Designing a minibinder for a DivIVA domain-containing protein

The target is a DivIVA domain-containing protein from a Planctomycetota bacterium. The site is mostly helical, with hydrophobic side chains running among charged ones, and it faces a 66-residue binder built from two helices.

Target sequence: MDLPTSQAIRDVIGSLKGRLSQADYEKVAPLLSELVALLQRAHEEERKQLRAERAVLEREREAVSLARRGLESEREALAKEREVIEREKRVAQRWRDADVALADAREAAPPDGSA

Starting binder: SLKKLKKEKQKKASKKYQEKVKKKAKKVIDKIMDKIAKALGGNPDYIEFIKDFHDELLKLVKKVDD

Predicted starting complex, target first:
Amino acid sequence: MDLPTSQAIRDVIGSLKGRLSQADYEKVAPLLSELVALLQRAHEEERKQLRAERAVLEREREAVSLARRGLESEREALAKEREVIEREKRVAQRWRDADVALADAREAAPPDGSA
Amino acid sequence: SLKKLKKEKQKKASKKYQEKVKKKAKKVIDKIMDKIAKALGGNPDYIEFIKDFHDELLKLVKKVDD
Repeated sequence: MDLPTSQAIRDVIGSLKGRLSQADYEKVAPLLSELVALLQRAHEEERKQLRAERAVLEREREAVSLARRGLESEREALAKEREVIEREKRVAQRWRDADVALADAREAAPPDGSA
Repeated sequence: SLKKLKKEKQKKASKKYQEKVKKKAKKVIDKIMDKIAKALGGNPDYIEFIKDFHDELLKLVKKVDD
């Protein structure tokens, strides 16, 4: 968005100049120059502030994106850890099943001592 | 729909920027017009000129919306 250009302001000044005496115009002329400068400064100050706000928002978006990636990496690590635990549980169960099978086989074995 | 939401945020930011610029421009115009009135010594012959000039400057600020 643009403030009135220096030319638009000068056009308004030119259209009104003839309504002042030369002496009165000379009294006002420095104030007209100040007006142009102040309007230009106001526009530049707001533009700088808008740029600063956009920069902060971009940094915040980048921080959130990085945090999301960290959480996904942590989720992956926990999933792998869970897999290891489940694998260990399965191995432990196989050993218990083998122990039961050995005990069952010994009890069902032909009675060498019985007979 | 993410493009649409992004465009809406950009329009909202641009409108907020326009409002700030207009508010500051109006303050500058009001301040300078007070100084011009003082520089002309409160001469009643210039009352209409000061009003007309002030109004023309405010029209330029409003025109920025268009």

None of these binders has been made or tested, so every structure and binding effect here is a prediction. Each trial makes substitutions in the binder and is compared with the best design so far.

Q: Trial 1 makes Glu56→Ala. True or false: this variant is predicted to bind less tightly than the starting design.

A: False; predicted binding is roughly equal. Glutamate only grazes target Val12, and alanine does the same, so the acid appears to add little. We keep Glu56.

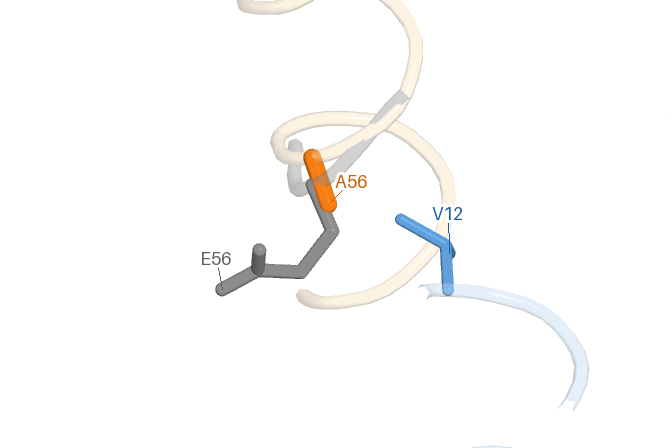
Glu56→Ala beside target Val12, with the old side chain in gray, the new one in orange and the target in blue. These views use one predicted model apiece and draw its polar contacts as dashes; a bond that most other predictions lack is treated as absent in the text.

Q: In trial 2, should Glu48→Met be considered a gain of binding?

A: No, it is predicted to be neutral. The glutamate brushes target Arg19, while methionine finds no lasting partner. So faint a contact seems dispensable, and the design stays as it is.

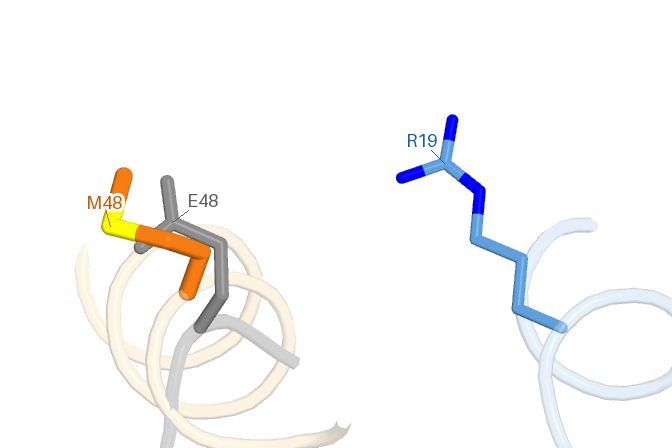
Glu48→Met, shown with target Arg19.

Q: Would Lys22→Glu, in trial 3, compromise the binder's hold?

A: Unlikely; the modelled hold stays about the same. Neither side chain touches the target consistently, which may be why reversing the charge matters so little. Binder Asp52 loses its salt bridge to target Arg19 at no evident cost. We keep Lys22.

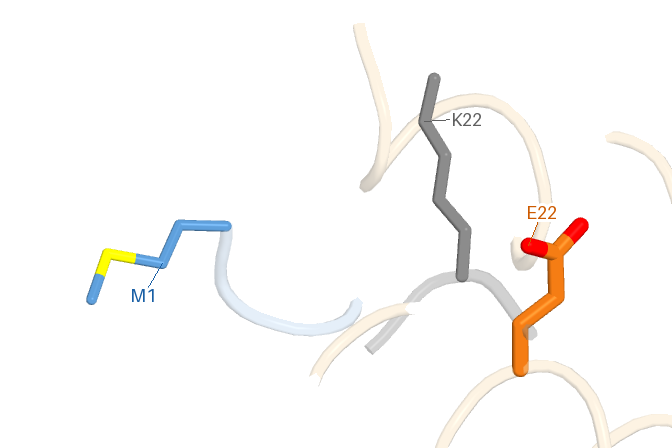
Lys22→Glu, shown with target Met1.

Q: Trial 4 makes Lys35→Trp. Does it bind less or more avidly than the best design so far?

A: Less avidly, by prediction. Lysine lays its hydrocarbon stem against target Leu31 and pairs its charge with target Glu34. Tryptophan instead meets target Lys27 and Val28, and the binder sits in a different pose. The rigid ring probably fits poorly where a flexible chain lay, so Lys35 stays.

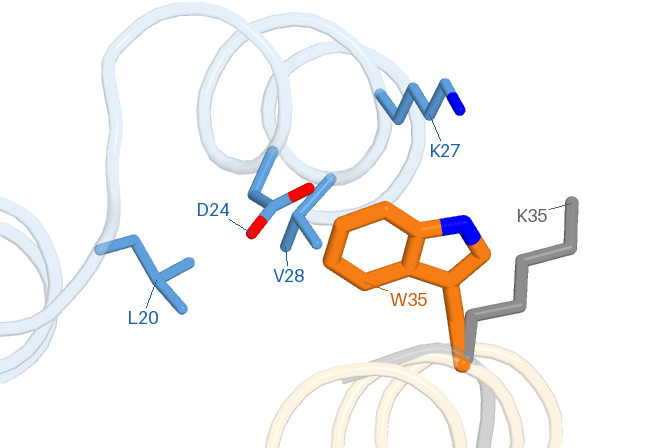
Lys35→Trp with target Leu20, Asp24, Lys27 and Val28, the old binder laid onto the new pose.

Q: Does Tyr46→Trp, in trial 5, improve binding?

A: No, the prediction is a regression. Tyrosine rests against target Leu20 and Asp24 and hydrogen-bonds to the latter. Tryptophan keeps no stable contact, perhaps because it is too large to settle there. New contacts from binder Leu2 to target Val64 and binder Lys9 to target Glu60 do not compensate, and we keep Tyr46.

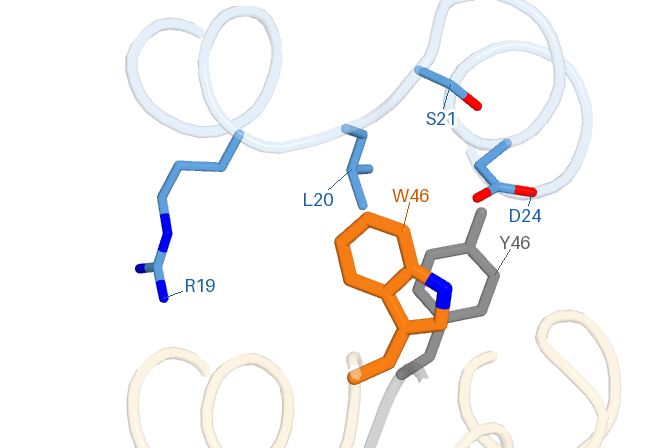
Tyr46→Trp, shown with target Arg19, Leu20, Ser21 and Asp24.

Q: Trial 6 makes Glu48→Phe. True or false: predicted binding weakens.

A: False; it is about level. Like methionine, phenylalanine gives up the light touch on target Arg19 and gains nothing. A hydrophobic side chain seems to have no surface to cover from here, and Glu48 remains.

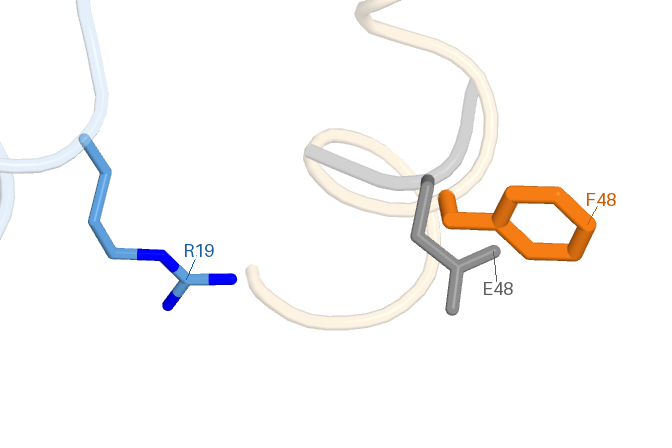
Glu48→Phe, shown with target Arg19.

Q: Trial 7 combines Lys20→Leu and Leu60→Gln. Is this a gain-of-binding variant?

A: No, computed binding is much the same. Binder position 20 loses its contact with target Glu46. Leu60 covers target Pro4, Ala8, Ile9 and Val12, whereas the polar glutamine keeps only Ala8. The Asp52 bridge to target Arg19 also goes. Binder Leu57 now meets target Ile9, which may offset these losses, but the two substitutions cannot be judged separately. Neither is kept.

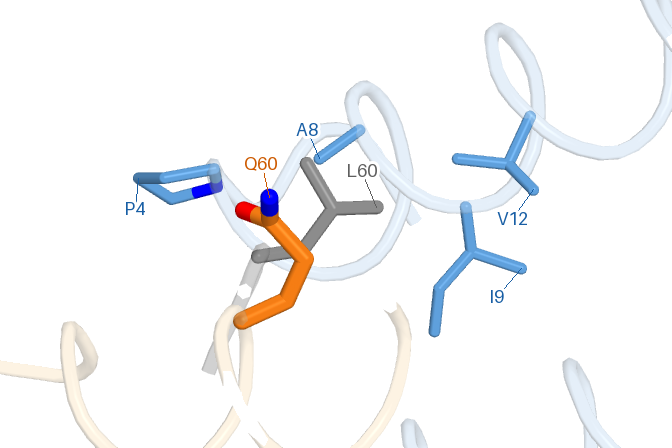
Leu60→Gln, shown with target Pro4, Ala8, Ile9 and Val12.

Q: Is Tyr46→Glu, in trial 8, likely to loosen the binder's grip?

A: No, the predicted grip hardly changes. Glutamate still lies against target Leu20 and Asp24, and trades the hydrogen bond to Asp24 for one to the backbone of target Ser21. That anchor may offset having two acids close together, along with contacts lost by binder Phe49, Asp52 and Leu57. The ring is apparently not essential, though we keep Tyr46.

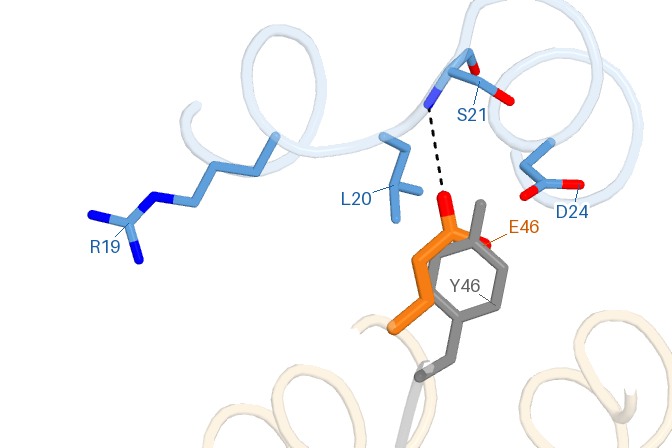
Tyr46→Glu, shown with target Arg19, Leu20, Ser21 and Asp24.

Q: Can you tell me whether Leu60→Ile, in trial 9, makes binding less or more avid?

A: More avid, in the model. Of leucine's four target partners, isoleucine keeps only Ala8 and Ile9. Binder Lys9 gains contact with target Leu57, while binder Asp52 loses target Arg19 and binder Leu57 loses target Leu35. Branching nearer the backbone may suit this hydrophobic patch, but the contacts alone do not explain the gain. Ile60 is carried forward in the best design so far.

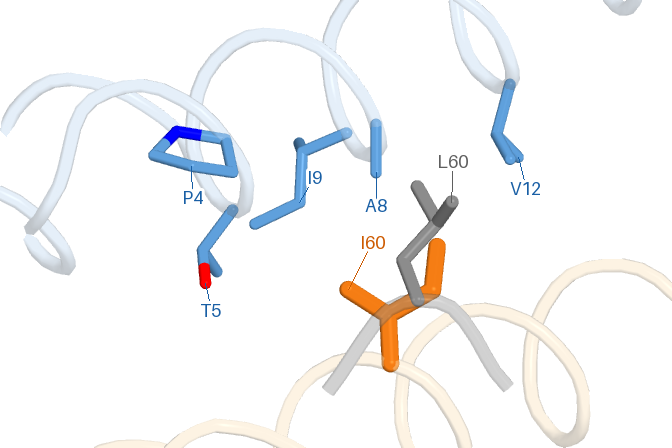
Leu60→Ile, shown with target Pro4, Thr5, Ala8, Ile9 and Val12.

Q: Trial 10 pairs Tyr17→Ser with Tyr46→Asn. Is that an improvement?

A: No; predicted binding is neither better nor worse. Tyr17 hydrogen-bonds to target His43 and lies across target Glu46, Arg47 and Leu50, while serine merely skims Glu46 and Leu50. Asn46 gives up tyrosine's packing but retains the hydrogen bond to target Asp24. Binder Glu56 loses target Val12, but binder Leu40 reaches target Leu20 and the Asp52 bridge returns, possibly balancing the losses. Both tyrosines stay.

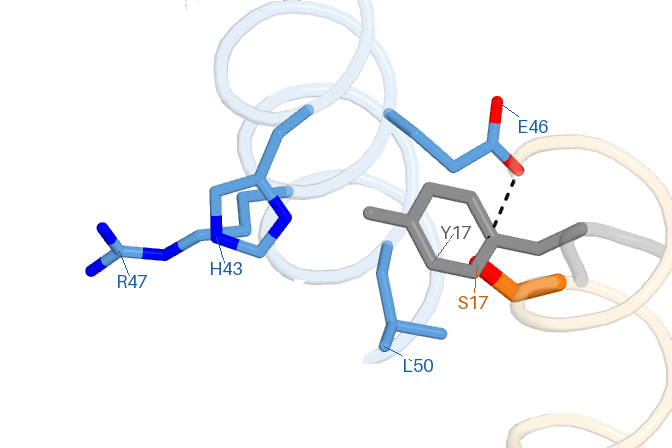
Tyr17→Ser, shown with target His43, Glu46, Arg47 and Leu50.

Q: Trial 11 makes Ile32→Tyr. True or false: it binds less tightly than the best design so far.

A: True, it is predicted to bind less tightly. Tyrosine keeps isoleucine's target partners, Leu31, Glu34 and Leu35, and adds Leu38 and a hydrogen bond to Glu34. Meanwhile binder Lys35 loses its salt bridge to that glutamate. A large ring with a polar tip may crowd this leucine-rich surface, so more contacts need not mean a better fit. We keep Ile32.

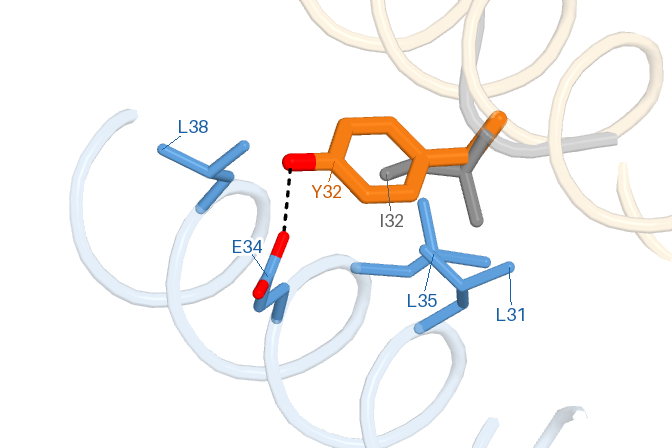
Ile32→Tyr, shown with target Leu31, Glu34, Leu35 and Leu38.

Q: Should Ala39→Asn with Leu57→Phe, in trial 12, count as a gain of binding?

A: No, the predicted loss is large. Beforehand, Ala39 lightly touches target Lys27, Val28 and Leu31, and binder Leu57 lightly touches target Ile9, Val12 and Leu35. Afterward the binder cannot be placed reliably, so there are no new contacts to read. Both side chains grow and either might obstruct the fit. Neither is kept.

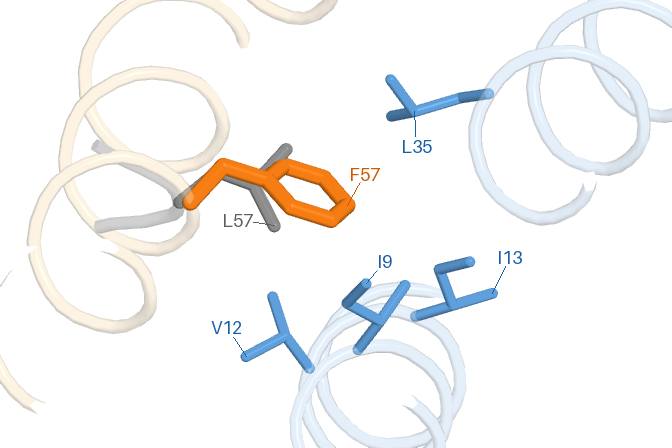
Leu57→Phe, shown with target Ile9, Val12, Ile13 and Leu35.

Q: Would Tyr17→Gly, in trial 13, compromise the hold on the target?

A: Yes, the modelled hold weakens. The ring's packing and its hydrogen bond to target His43 give way to faint contact with target Glu46 and Leu50. Binder Lys9 loses target Leu57, though binder Val64 gains target Thr5. Serine shed the same ring without a net penalty, albeit alongside another substitution, so glycine's tendency to destabilize helices may be the difference. Tyr17 stays.

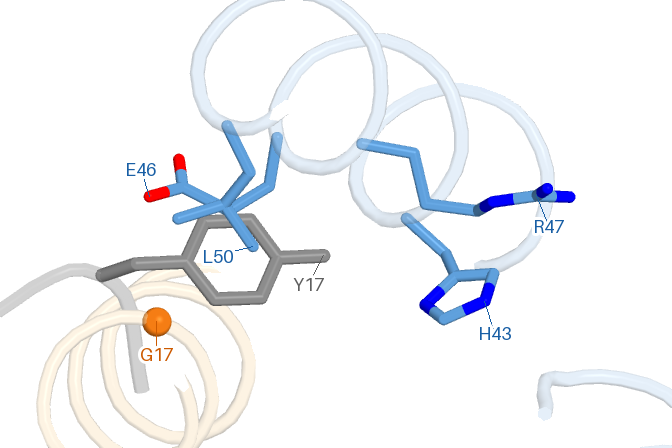
Tyr17→Gly, shown with target His43, Glu46, Arg47 and Leu50.

Q: Trial 14 makes Phe49→Ile. Is binding less or more avid?

A: More avid, by prediction. Phenylalanine contacts target Leu16 and Arg19, and isoleucine only Arg19. However, binder Tyr46 gains a hydrogen bond to the backbone of target Ser21, and binder Asp52 regains its bridge to target Arg19. The smaller side chain may let its neighbors settle against the target. Ile49 joins Ile60 in the best design so far.

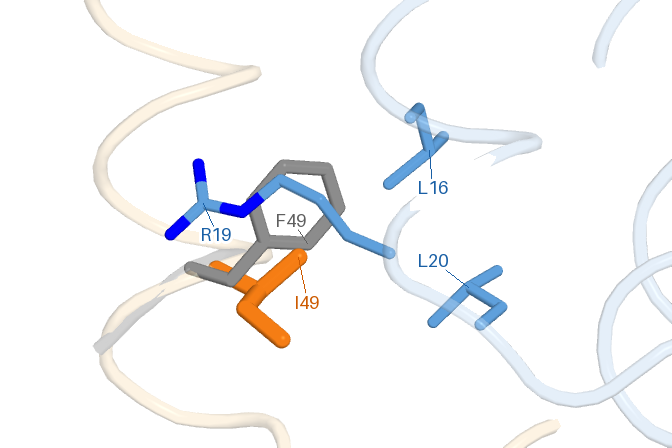
Phe49→Ile, shown with target Leu16, Arg19 and Leu20.

Q: Do Lys6→Arg and Ile32→Leu, together in trial 15, represent an improvement?

A: No; computed binding stays about even. Arginine loses lysine's salt bridge to target Glu58 and leans on target Arg61, still placing two positive charges together. Leucine meets target Leu31, Glu34 and Leu35 just as isoleucine does. The bridge from binder Lys35 to target Glu34 disappears here too, suggesting that its loss alone does not explain tyrosine's result at position 32. Neither substitution is kept.

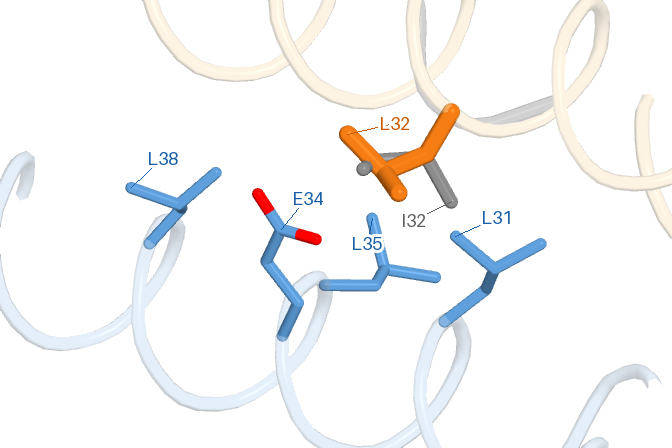
Ile32→Leu, shown with target Leu31, Glu34, Leu35 and Leu38.

Q: Trial 16 combines Lys6→Pro and Val21→Tyr. True or false: predicted binding is less tight.

A: False; it is predicted to be tighter. Proline also gives up the bridge to target Glu58, but it rests against target Arg61 without a repelling charge, and near the start of a helix it is often tolerated. Valine reaches only target Glu46, whereas tyrosine spans Ala42, His43 and Glu46. Binder Ala13 and Tyr17 also gain contact with target Glu53. Charge relief, broader coverage or both could be responsible, and we carry both substitutions forward.

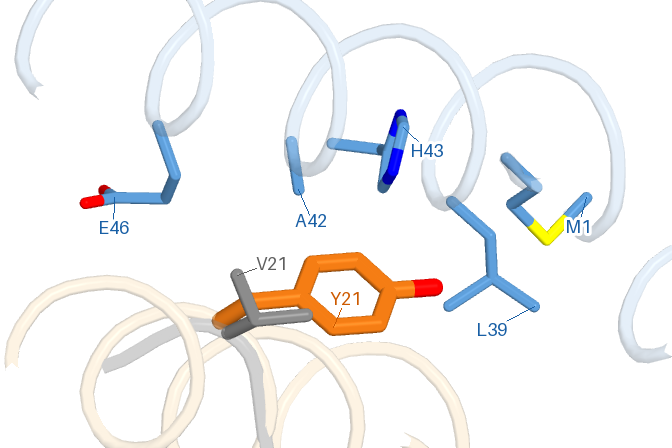
Val21→Tyr, shown with target Met1, Leu39, Ala42, His43 and Glu46.

Q: Is Leu57→Phe alone, in trial 17, a gain-of-binding variant?

A: No, it is predicted to be neutral. The ring adds target Val12 and Ile13 to leucine's partners, Ile9 and Leu35. Binder Phe53 trades target Ile13 for Ser15 and Arg19, and binder Ile36 gains target Leu32, but the polar links to target Ser21 and Arg19 are lost. Gains and losses seem to cancel, and we keep binder Leu57. This makes Ala39→Asn the likelier cause in trial 12, although the surrounding design has since changed.

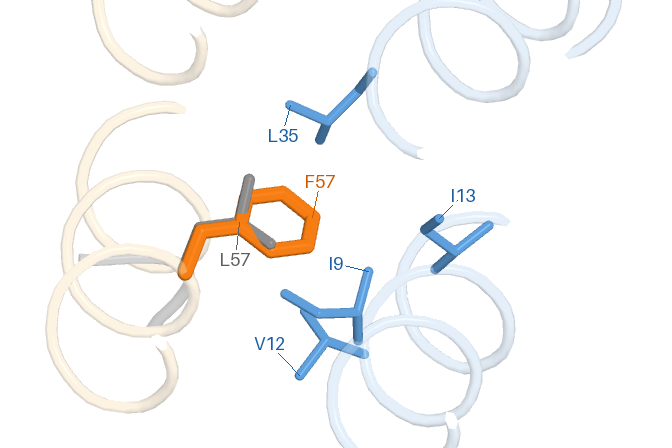
Leu57→Phe, shown with target Ile9, Val12, Ile13 and Leu35.

The best design overall comes from trial 16 and carries Lys6→Pro, Val21→Tyr, Phe49→Ile and Leu60→Ile. It is predicted to bind far better than the start, with a confidently modelled interface.

Final binder: SLKKLPKEKQKKASKKYQEKYKKKAKKVIDKIMDKIAKALGGNPDYIEIIKDFHDELLKIVKKVDD

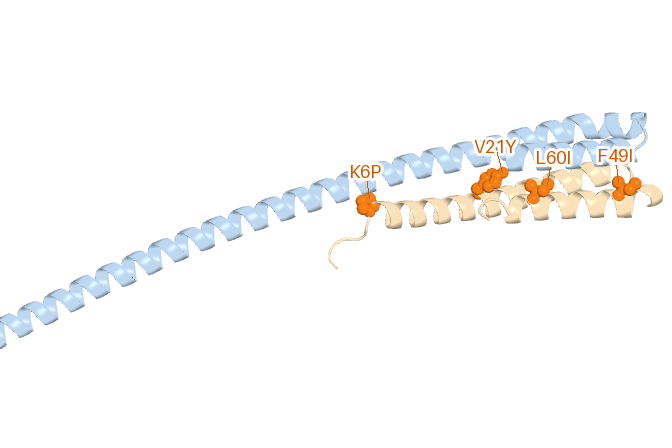
The final complex, with the target in pale blue, the binder in pale orange and the side chains that differ from the start as orange spheres.

What, then, does this target want? The predictions favor a hydrophobic core of moderately sized side chains. Binder Val28, Ile32, Ile36 and Leu40 follow the target helix from Asp24 to Leu39. Binder Phe53, Leu57 and Ile60 cover target Ala8, Ile9, Val12, Ile13, Leu16, Leu32 and Leu35. Isoleucine is preferred over the original residues at binder positions 49 and 60.

Around that core, the models favor a side chain at binder position 46 that can hydrogen-bond to target Asp24 or Ser21, and a flexible lysine at 35 beside target Glu34. They also favor the pairing of binder Pro6, near target Arg61, with binder Tyr21, across target Ala42, His43 and Glu46. Binder positions 22, 48 and 56 seem to offer little gain with the residues tried.

The predictions argue against tryptophan at binder positions 35 and 46, tyrosine at 32, glycine at 17 and, less certainly, asparagine at 39. On this surface, a side chain's fit appears to matter more than how many residues it touches.